Nanobody variants against a Bacteroidota acyl carrier protein

The target was an acyl carrier protein from Bacteroidota, one of the small proteins that hold growing acyl chains during biosynthesis.

Target sequence: MNEERYHQLRDIIQIYLPEDVSVTDISKESHFTNELNINSAHLVDIVLDVEDAFDIMLENEDMEQMQTVGDALDIIETKLAKK

Starting nanobody (VHH): QVQLVESGGGLVQPGGSLRLSCAASGFTFSGDEIRAMGWFRQAPGQGLEAVAAIALRSGFTYYADSVKGRFTISRDNSKNTLYLQMNSLRAEDTAVYYCAAVAPRGRLLRGDPDYWGQGTLVTVSS

A model of the two together, with the target as the first chain:
Amino acid sequence: MNEERYHQLRDIIQIYLPEDVSVTDISKESHFTNELNINSAHLVDIVLDVEDAFDIMLENEDMEQMQTVGDALDIIETKLAKK
Amino acid sequence: QVQLVESGGGLVQPGGSLRLSCAASGFTFSGDEIRAMGWFRQAPGQGLEAVAAIALRSGFTYYADSVKGRFTISRDNSKNTLYLQMNSLRAEDTAVYYCAAVAPRGRLLRGDPDYWGQGTLVTVSS
């Protein structure tokens, strides 16, 4: 598991956390909406930030399978491998 | 200069359909000047609500829970136009609908979009 990519992803997610959820509460098992309480409306902005940070494209099919931080990291690594 | 002009609003009965258009100028959808666009709405006496959004590079889409399954956001790069297909309309969909866009590093739904149209009124009433 690439620790640098995890830290980059966590930094992006931190921007969208509600004030009562700490970045220290994030783990690879964390569910974006159910556990981190990220507003589903902000997922577009998260997608844009991830695409910019990693220089990848995230498609609707990728997002359908992205429920946890670990899922997101796996998708990012898959997209980077295909570059 | 970026400009967004909405059209297609009007009066429609509950259960009806409308298609909104947002004609863009000053940039192209295939370029890198704008990274995302969306539709917002404001009902009388209410705050602004995000309705739908699209990332222009990847095609990823977002819909508010209140419109999922009924509304479809799309774009036509050759016409430089964003669309919102609204089906199964309800009285609570009555609002002024705005097209919005963000430049790179801008945030559409968390931030303040960089560019706005003037709005088009949709009234759903029997």

The site centred on the target's helical stretch from S40 to D52, where nonpolar A41, V44, V47 and L48 lay among acidic D45, D49, E51 and D52. It also took in I15 and Y16, the loop from D55 to E59, and N60 and M63 just beyond. Numbering is sequential along each chain and follows no antibody scheme.

Nothing was measured: all structures and effects on binding were model predictions. Each candidate was made from the running best, initially the starting nanobody, and compared with it.

Candidate 1. R35→F replaced a binder CDR1 arginine that lay against target L48 and D52 and formed salt bridges with D49 and D52. The predicted effect was to leave binding about as it was. The phenylalanine only grazed L48, while binder R107 gained contact with L48 but lost I15 and its hydrogen bond to Y16. The salt bridges from position 35 appeared dispensable, perhaps because charge pairs near solvent often yield little net energy.

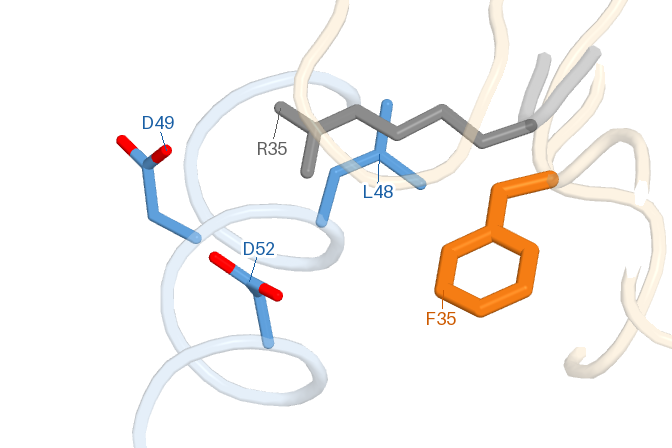
R35→F beside target L48, D49 and D52, with the old side chain gray, the new one orange and target residues blue. Only one of the repeated predictions is pictured each time, with dashes for its possible hydrogen bonds; some don't hold up in repeat predictions, and the text doesn't count them.

Candidate 2. Y62→L changed a CDR2 tyrosine that rested on target A41 and V44. Binding was expected to stay level with the running best. Leucine kept those contacts and added L43, amid shifts elsewhere that included loss of the hydrogen bond from binder S58 to target E51. An aliphatic side chain seemed sufficient for this nonpolar patch, but the edit was not carried forward.

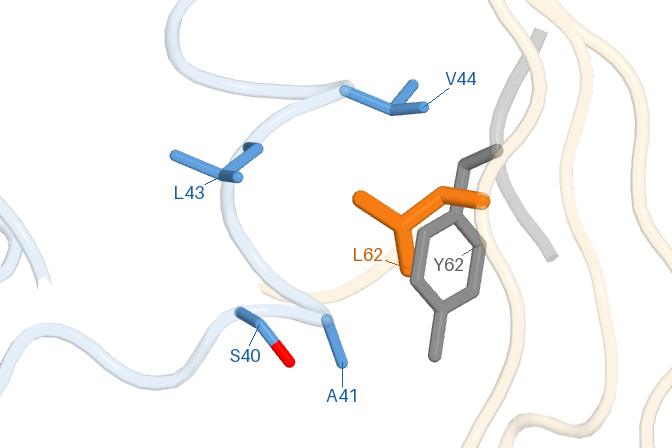
Y62→L with target S40, A41, L43 and V44.

Candidate 3. R35→N/S58→M replaced the arginine facing target L48, D49 and D52, along with a CDR2 serine hydrogen-bonded to target E51 and the L58 backbone. Bearing both edits, the binder was predicted to bind about as strongly as before. The pose shifted: N35 touched L48, and M58 spread over target V47, L58, E59 and M63. Binder R57 found salt bridges to E51 and E59, so new contacts may have offset those lost.

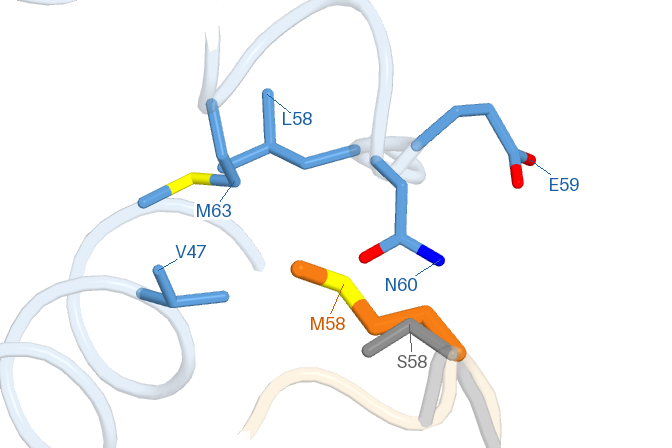
S58→M with target V47, L58, E59, N60 and M63, the old binder laid onto the new pose.

Candidate 4. S58→T added a methyl group to the serine that bonded to target E51 and the L58 backbone. In the model, this left binding essentially as it was. Threonine kept the backbone bond and leaned against L58 but gave up E51, which paired with binder R57 instead. The retained hydroxyl and the exchange of partners plausibly kept the balance.

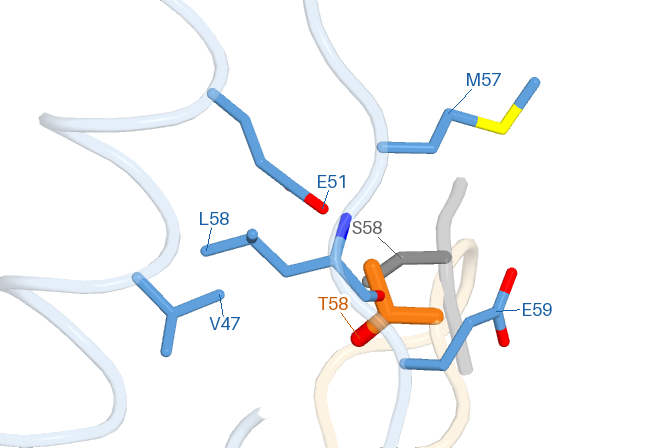
S58→T with target V47, E51, M57, L58 and E59.

Candidate 5. L108→N altered a CDR3 leucine whose backbone was hydrogen-bonded to target D45. Binding was expected to decrease relative to the running best. The binder could not be placed reliably, so no new contacts could be read. Since the original bond came from the main chain, the leucine side chain may have helped hold the loop in shape.

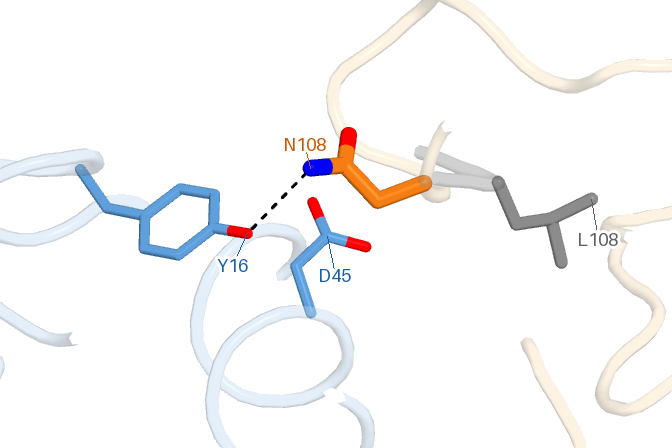
L108→N with target Y16 and D45.

Candidate 6. T61→L replaced a CDR2 threonine whose backbone bonded to target N60. With this edit, the binder held the target with much the same computed strength. Leucine merely brushed V44 and N60, and the hydrogen bond disappeared, as did that between binder S58 and target E51. Neither bond seemed essential.

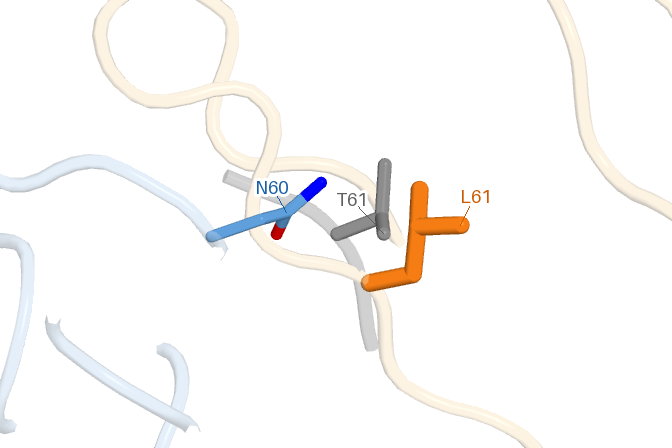
T61→L with target N60.

Candidate 7. S58→Y/F60→I changed the serine bonded to target E51 and L58, and a CDR2 phenylalanine seated against target V44, V47, N60 and M63. The modelled effect was to weaken binding, and no dependable pose emerged. Losing the ring at 60 could have left the nonpolar surface poorly covered, or tyrosine could have crowded position 58; the two effects could not be separated.

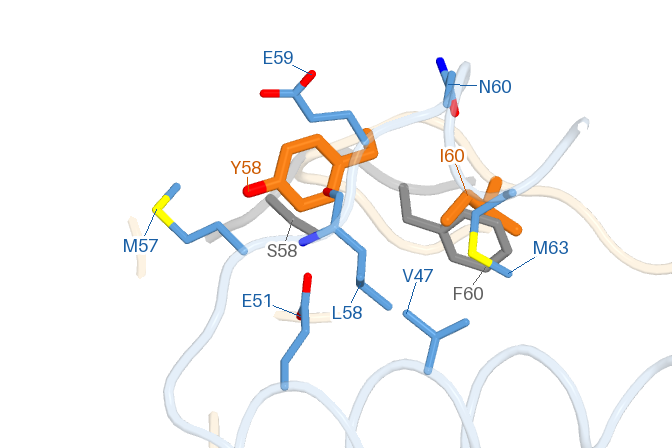
S58→Y/F60→I with target V47, E51, M57 to N60, and M63.

Candidate 8. R35→H exchanged the arginine that touched target L48 and paired with D49 and D52. Binding was expected to remain level with the running best. Histidine made a hydrogen bond to D52 in place of the salt bridges. Together with candidates 1 and 3, this suggested that position 35 did not need a positive charge despite its acidic surroundings.

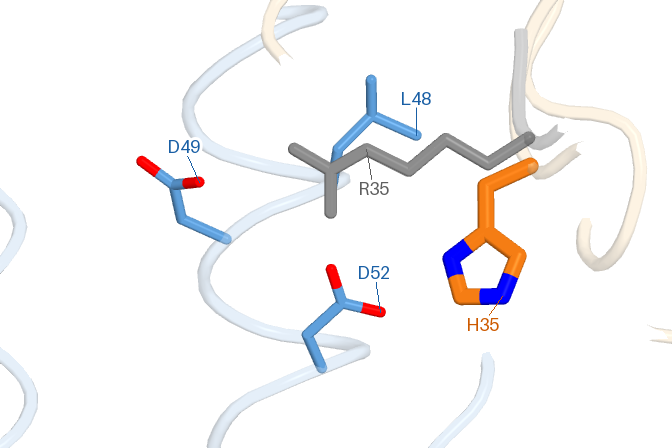
R35→H with target L48, D49 and D52.

Candidate 9. T61→N/L109→N replaced the threonine bonded through its backbone to target N60, and a CDR3 leucine that covered target A41 and V44 while its backbone bonded to D45. So edited, the binder was predicted to bind with roughly unchanged strength. Both backbone bonds survived. N109 traded the nonpolar contacts for a hydrogen bond to the A41 backbone, possibly an even exchange. The starting nanobody remained the running best.

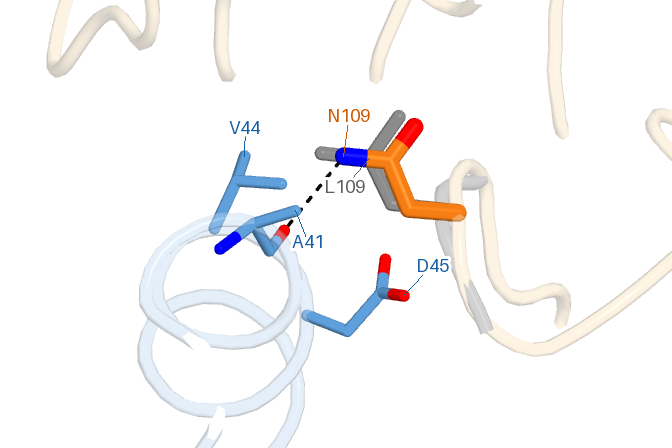
L109→N with target A41, V44 and D45.

Candidate 10. R110→A shortened a CDR3 arginine that lay along target I15, Y16 and H42, bonded to the I15 backbone, and reached D45 through its own backbone. The predicted effect was to strengthen binding greatly. Alanine lost I15 but sat against Y16, H42 and D45 and kept the backbone bond to D45. A methyl group probably fitted here without the cost of confining and desolvating a long, charged side chain. This candidate became the running best.

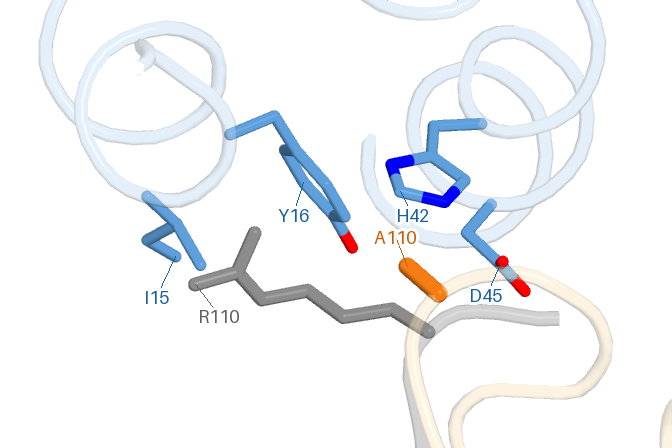
R110→A with target I15, Y16, H42 and D45.

Candidate 11. F60→Y added a hydroxyl to the ring resting on target V44, V47, N60 and M63. Binding was expected to stay level with the new running best. Tyrosine touched the same residues and formed no new hydrogen bond, suggesting that the ring did the work. The running best was unchanged.

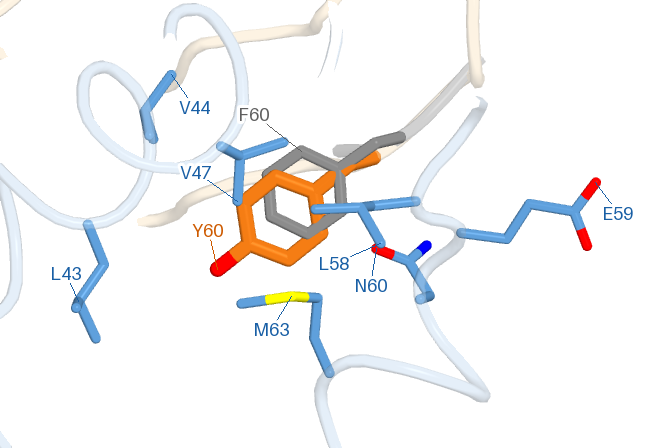
F60→Y with nearby target residues, including V44, V47, N60 and M63.

Candidate 12. F60→Y/L109→H combined the same ring edit with replacement of the leucine that touched target A41 and V44 and now made backbone bonds to H42 and D45. Bearing both, the binder was predicted to bind more strongly. Y60 kept the ring's contacts, while H109 retained V44 and the D45 bond and hydrogen-bonded to the A41 backbone. Because F60→Y alone had been neutral, the gain likely came from histidine, by itself or together with tyrosine. Both edits were carried forward.

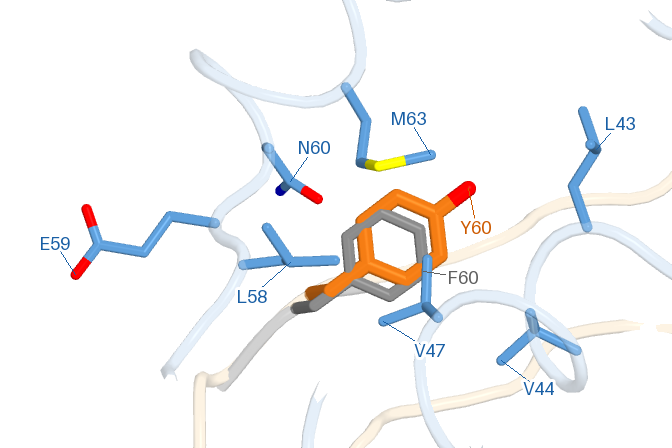
The F60→Y edit of this pair, with target residues including V44, V47, N60 and M63.

Candidate 13. R107→H changed a CDR3 arginine that touched target I15, Y16 and D45, hydrogen-bonded to Y16 and formed a salt bridge with D49. The computed effect was to leave binding about as it stood. Histidine hydrogen-bonded to Y16 and D49 and lay against D45 and D49. A shorter polar side chain could apparently serve much the same partners, though R107 stayed in the running best.

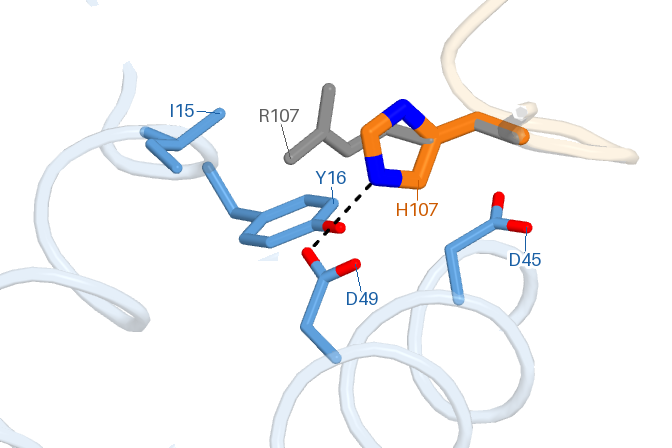
R107→H with target I15, Y16, D45 and D49.

Candidate 14. S58→R/G59→H replaced the serine that touched target M57 and L58 and bonded to E51 and the L58 backbone, plus the adjacent glycine, which skimmed N60. Binding was expected to fall steeply relative to the running best. R58 formed a salt bridge with E51 but lost target L58, H59 still hardly reached N60, and binder R57 let go of D55 and M57. The added bulk may have distorted this part of CDR2, although neither edit was tested alone.

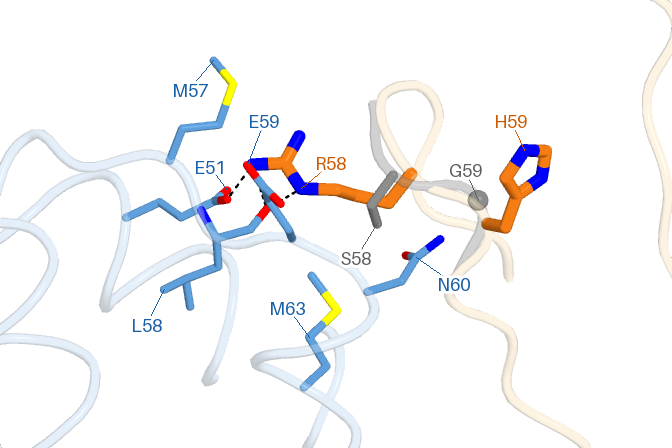
S58→R/G59→H with target E51, M57 to N60, and M63, the old binder laid onto the new pose.

Candidate 15. H109→F exchanged the histidine that touched target V44 and bonded to D45 and the A41 backbone. With phenylalanine there, the binder's predicted affinity was about the same. The new ring covered A41 and V44, and the backbone bond to D45 persisted. Ring packing may therefore have mattered as much as histidine's hydrogen bond. H109 was retained.

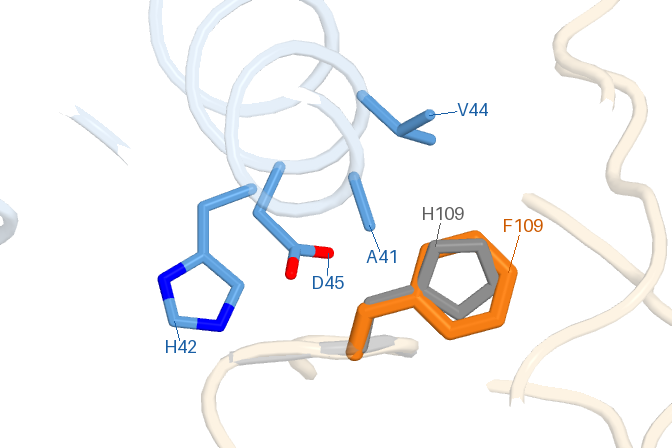
H109→F with target A41, H42, V44 and D45.

Candidate 16. A55→L enlarged a CDR2 alanine in glancing contact with target L48 and E51. The predicted effect was to weaken binding severely. Leucine reached V47 and L48, but binder R35 lost its bonds to D49 and the L48 backbone, and binder R57 lost its salt bridge to D55. As R35 had been replaceable, these losses more likely signalled crowding by leucine than explained the whole decline.

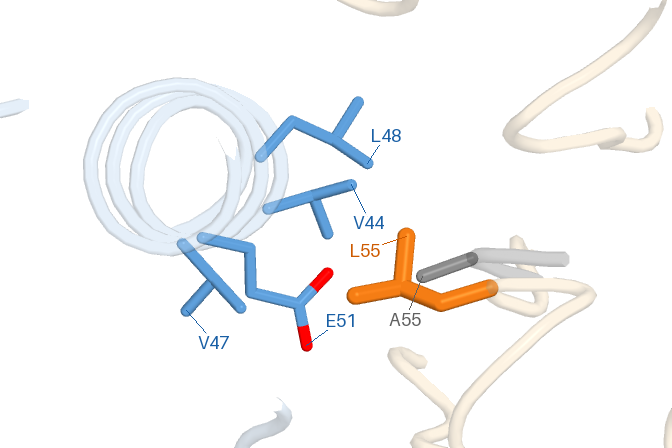
A55→L with target V44, V47, L48 and E51.

Candidate 17. G59→Q gave a side chain to the CDR2 glycine that skimmed target N60. Binding was expected to decrease relative to the running best. Glutamine was just as peripheral, so contacts did not explain the result. Glycine permits backbone angles that other residues disfavor, and the loop may have needed them, a reading consistent with candidate 14.

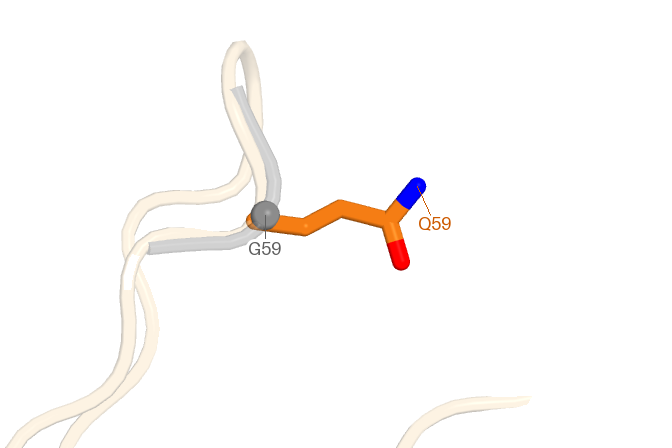
G59→Q, with no target residue near enough to be drawn.

Candidate 18. Y62→L replaced the CDR2 tyrosine, which in the running best rested only on target A41. Bearing this edit, the binder was predicted to bind more strongly. Leucine touched both A41 and V44, with no contact changes elsewhere. The same edit had been neutral in candidate 2, where tyrosine already reached V44, so the benefit here may have come from restoring that contact. The edit was kept.

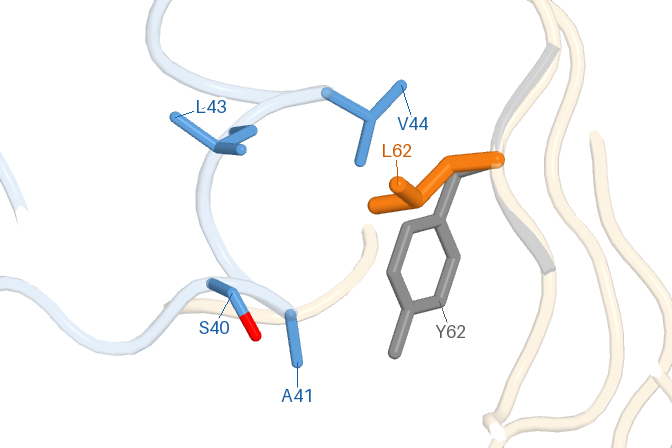
Y62→L beside target S40, A41, L43 and V44.

Candidate 18 was the best design overall, carrying F60→Y/Y62→L/L109→H/R110→A. It was predicted to bind far more strongly than the start, and its interface was modelled with confidence.

Final sequence: QVQLVESGGGLVQPGGSLRLSCAASGFTFSGDEIRAMGWFRQAPGQGLEAVAAIALRSGYTLYADSVKGRFTISRDNSKNTLYLQMNSLRAEDTAVYYCAAVAPRGRLHAGDPDYWGQGTLVTVSS

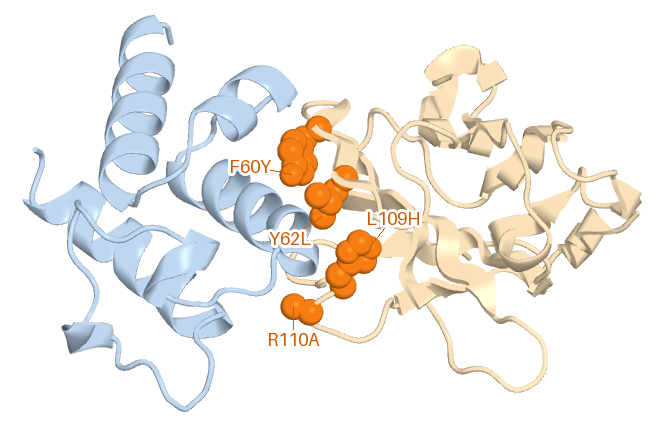
The whole final complex, with the target pale blue, the binder pale orange and side chains that differ from the start as orange spheres.

The predictions favored a binder that covered the target's nonpolar surface around A41, V44 and V47 while the CDR3 backbone at 108 to 110 hydrogen-bonded to target D45. In CDR3, the clearest preference was for small alanine over arginine at 110, against target Y16 and H42. Leucine was preferred to asparagine at 108, and a ring, either histidine or phenylalanine, suited 109. In CDR2, the predictions favored an aromatic residue at 60 and, with the other retained edits present, leucine at 62.

Positive charge mattered less than the acidic site might suggest: binder 35 accepted several replacements, and 107 served with arginine or histidine. Position 61 was also tolerant, and 58 accommodated serine, threonine or, in a paired edit, methionine. The predictions argued against enlarging binder A55 or G59, and against the pairs S58→Y/F60→I and S58→R/G59→H. Where CDR2 approached target L48, E51 and N60 through positions 55 and 59, they favored keeping the residues small.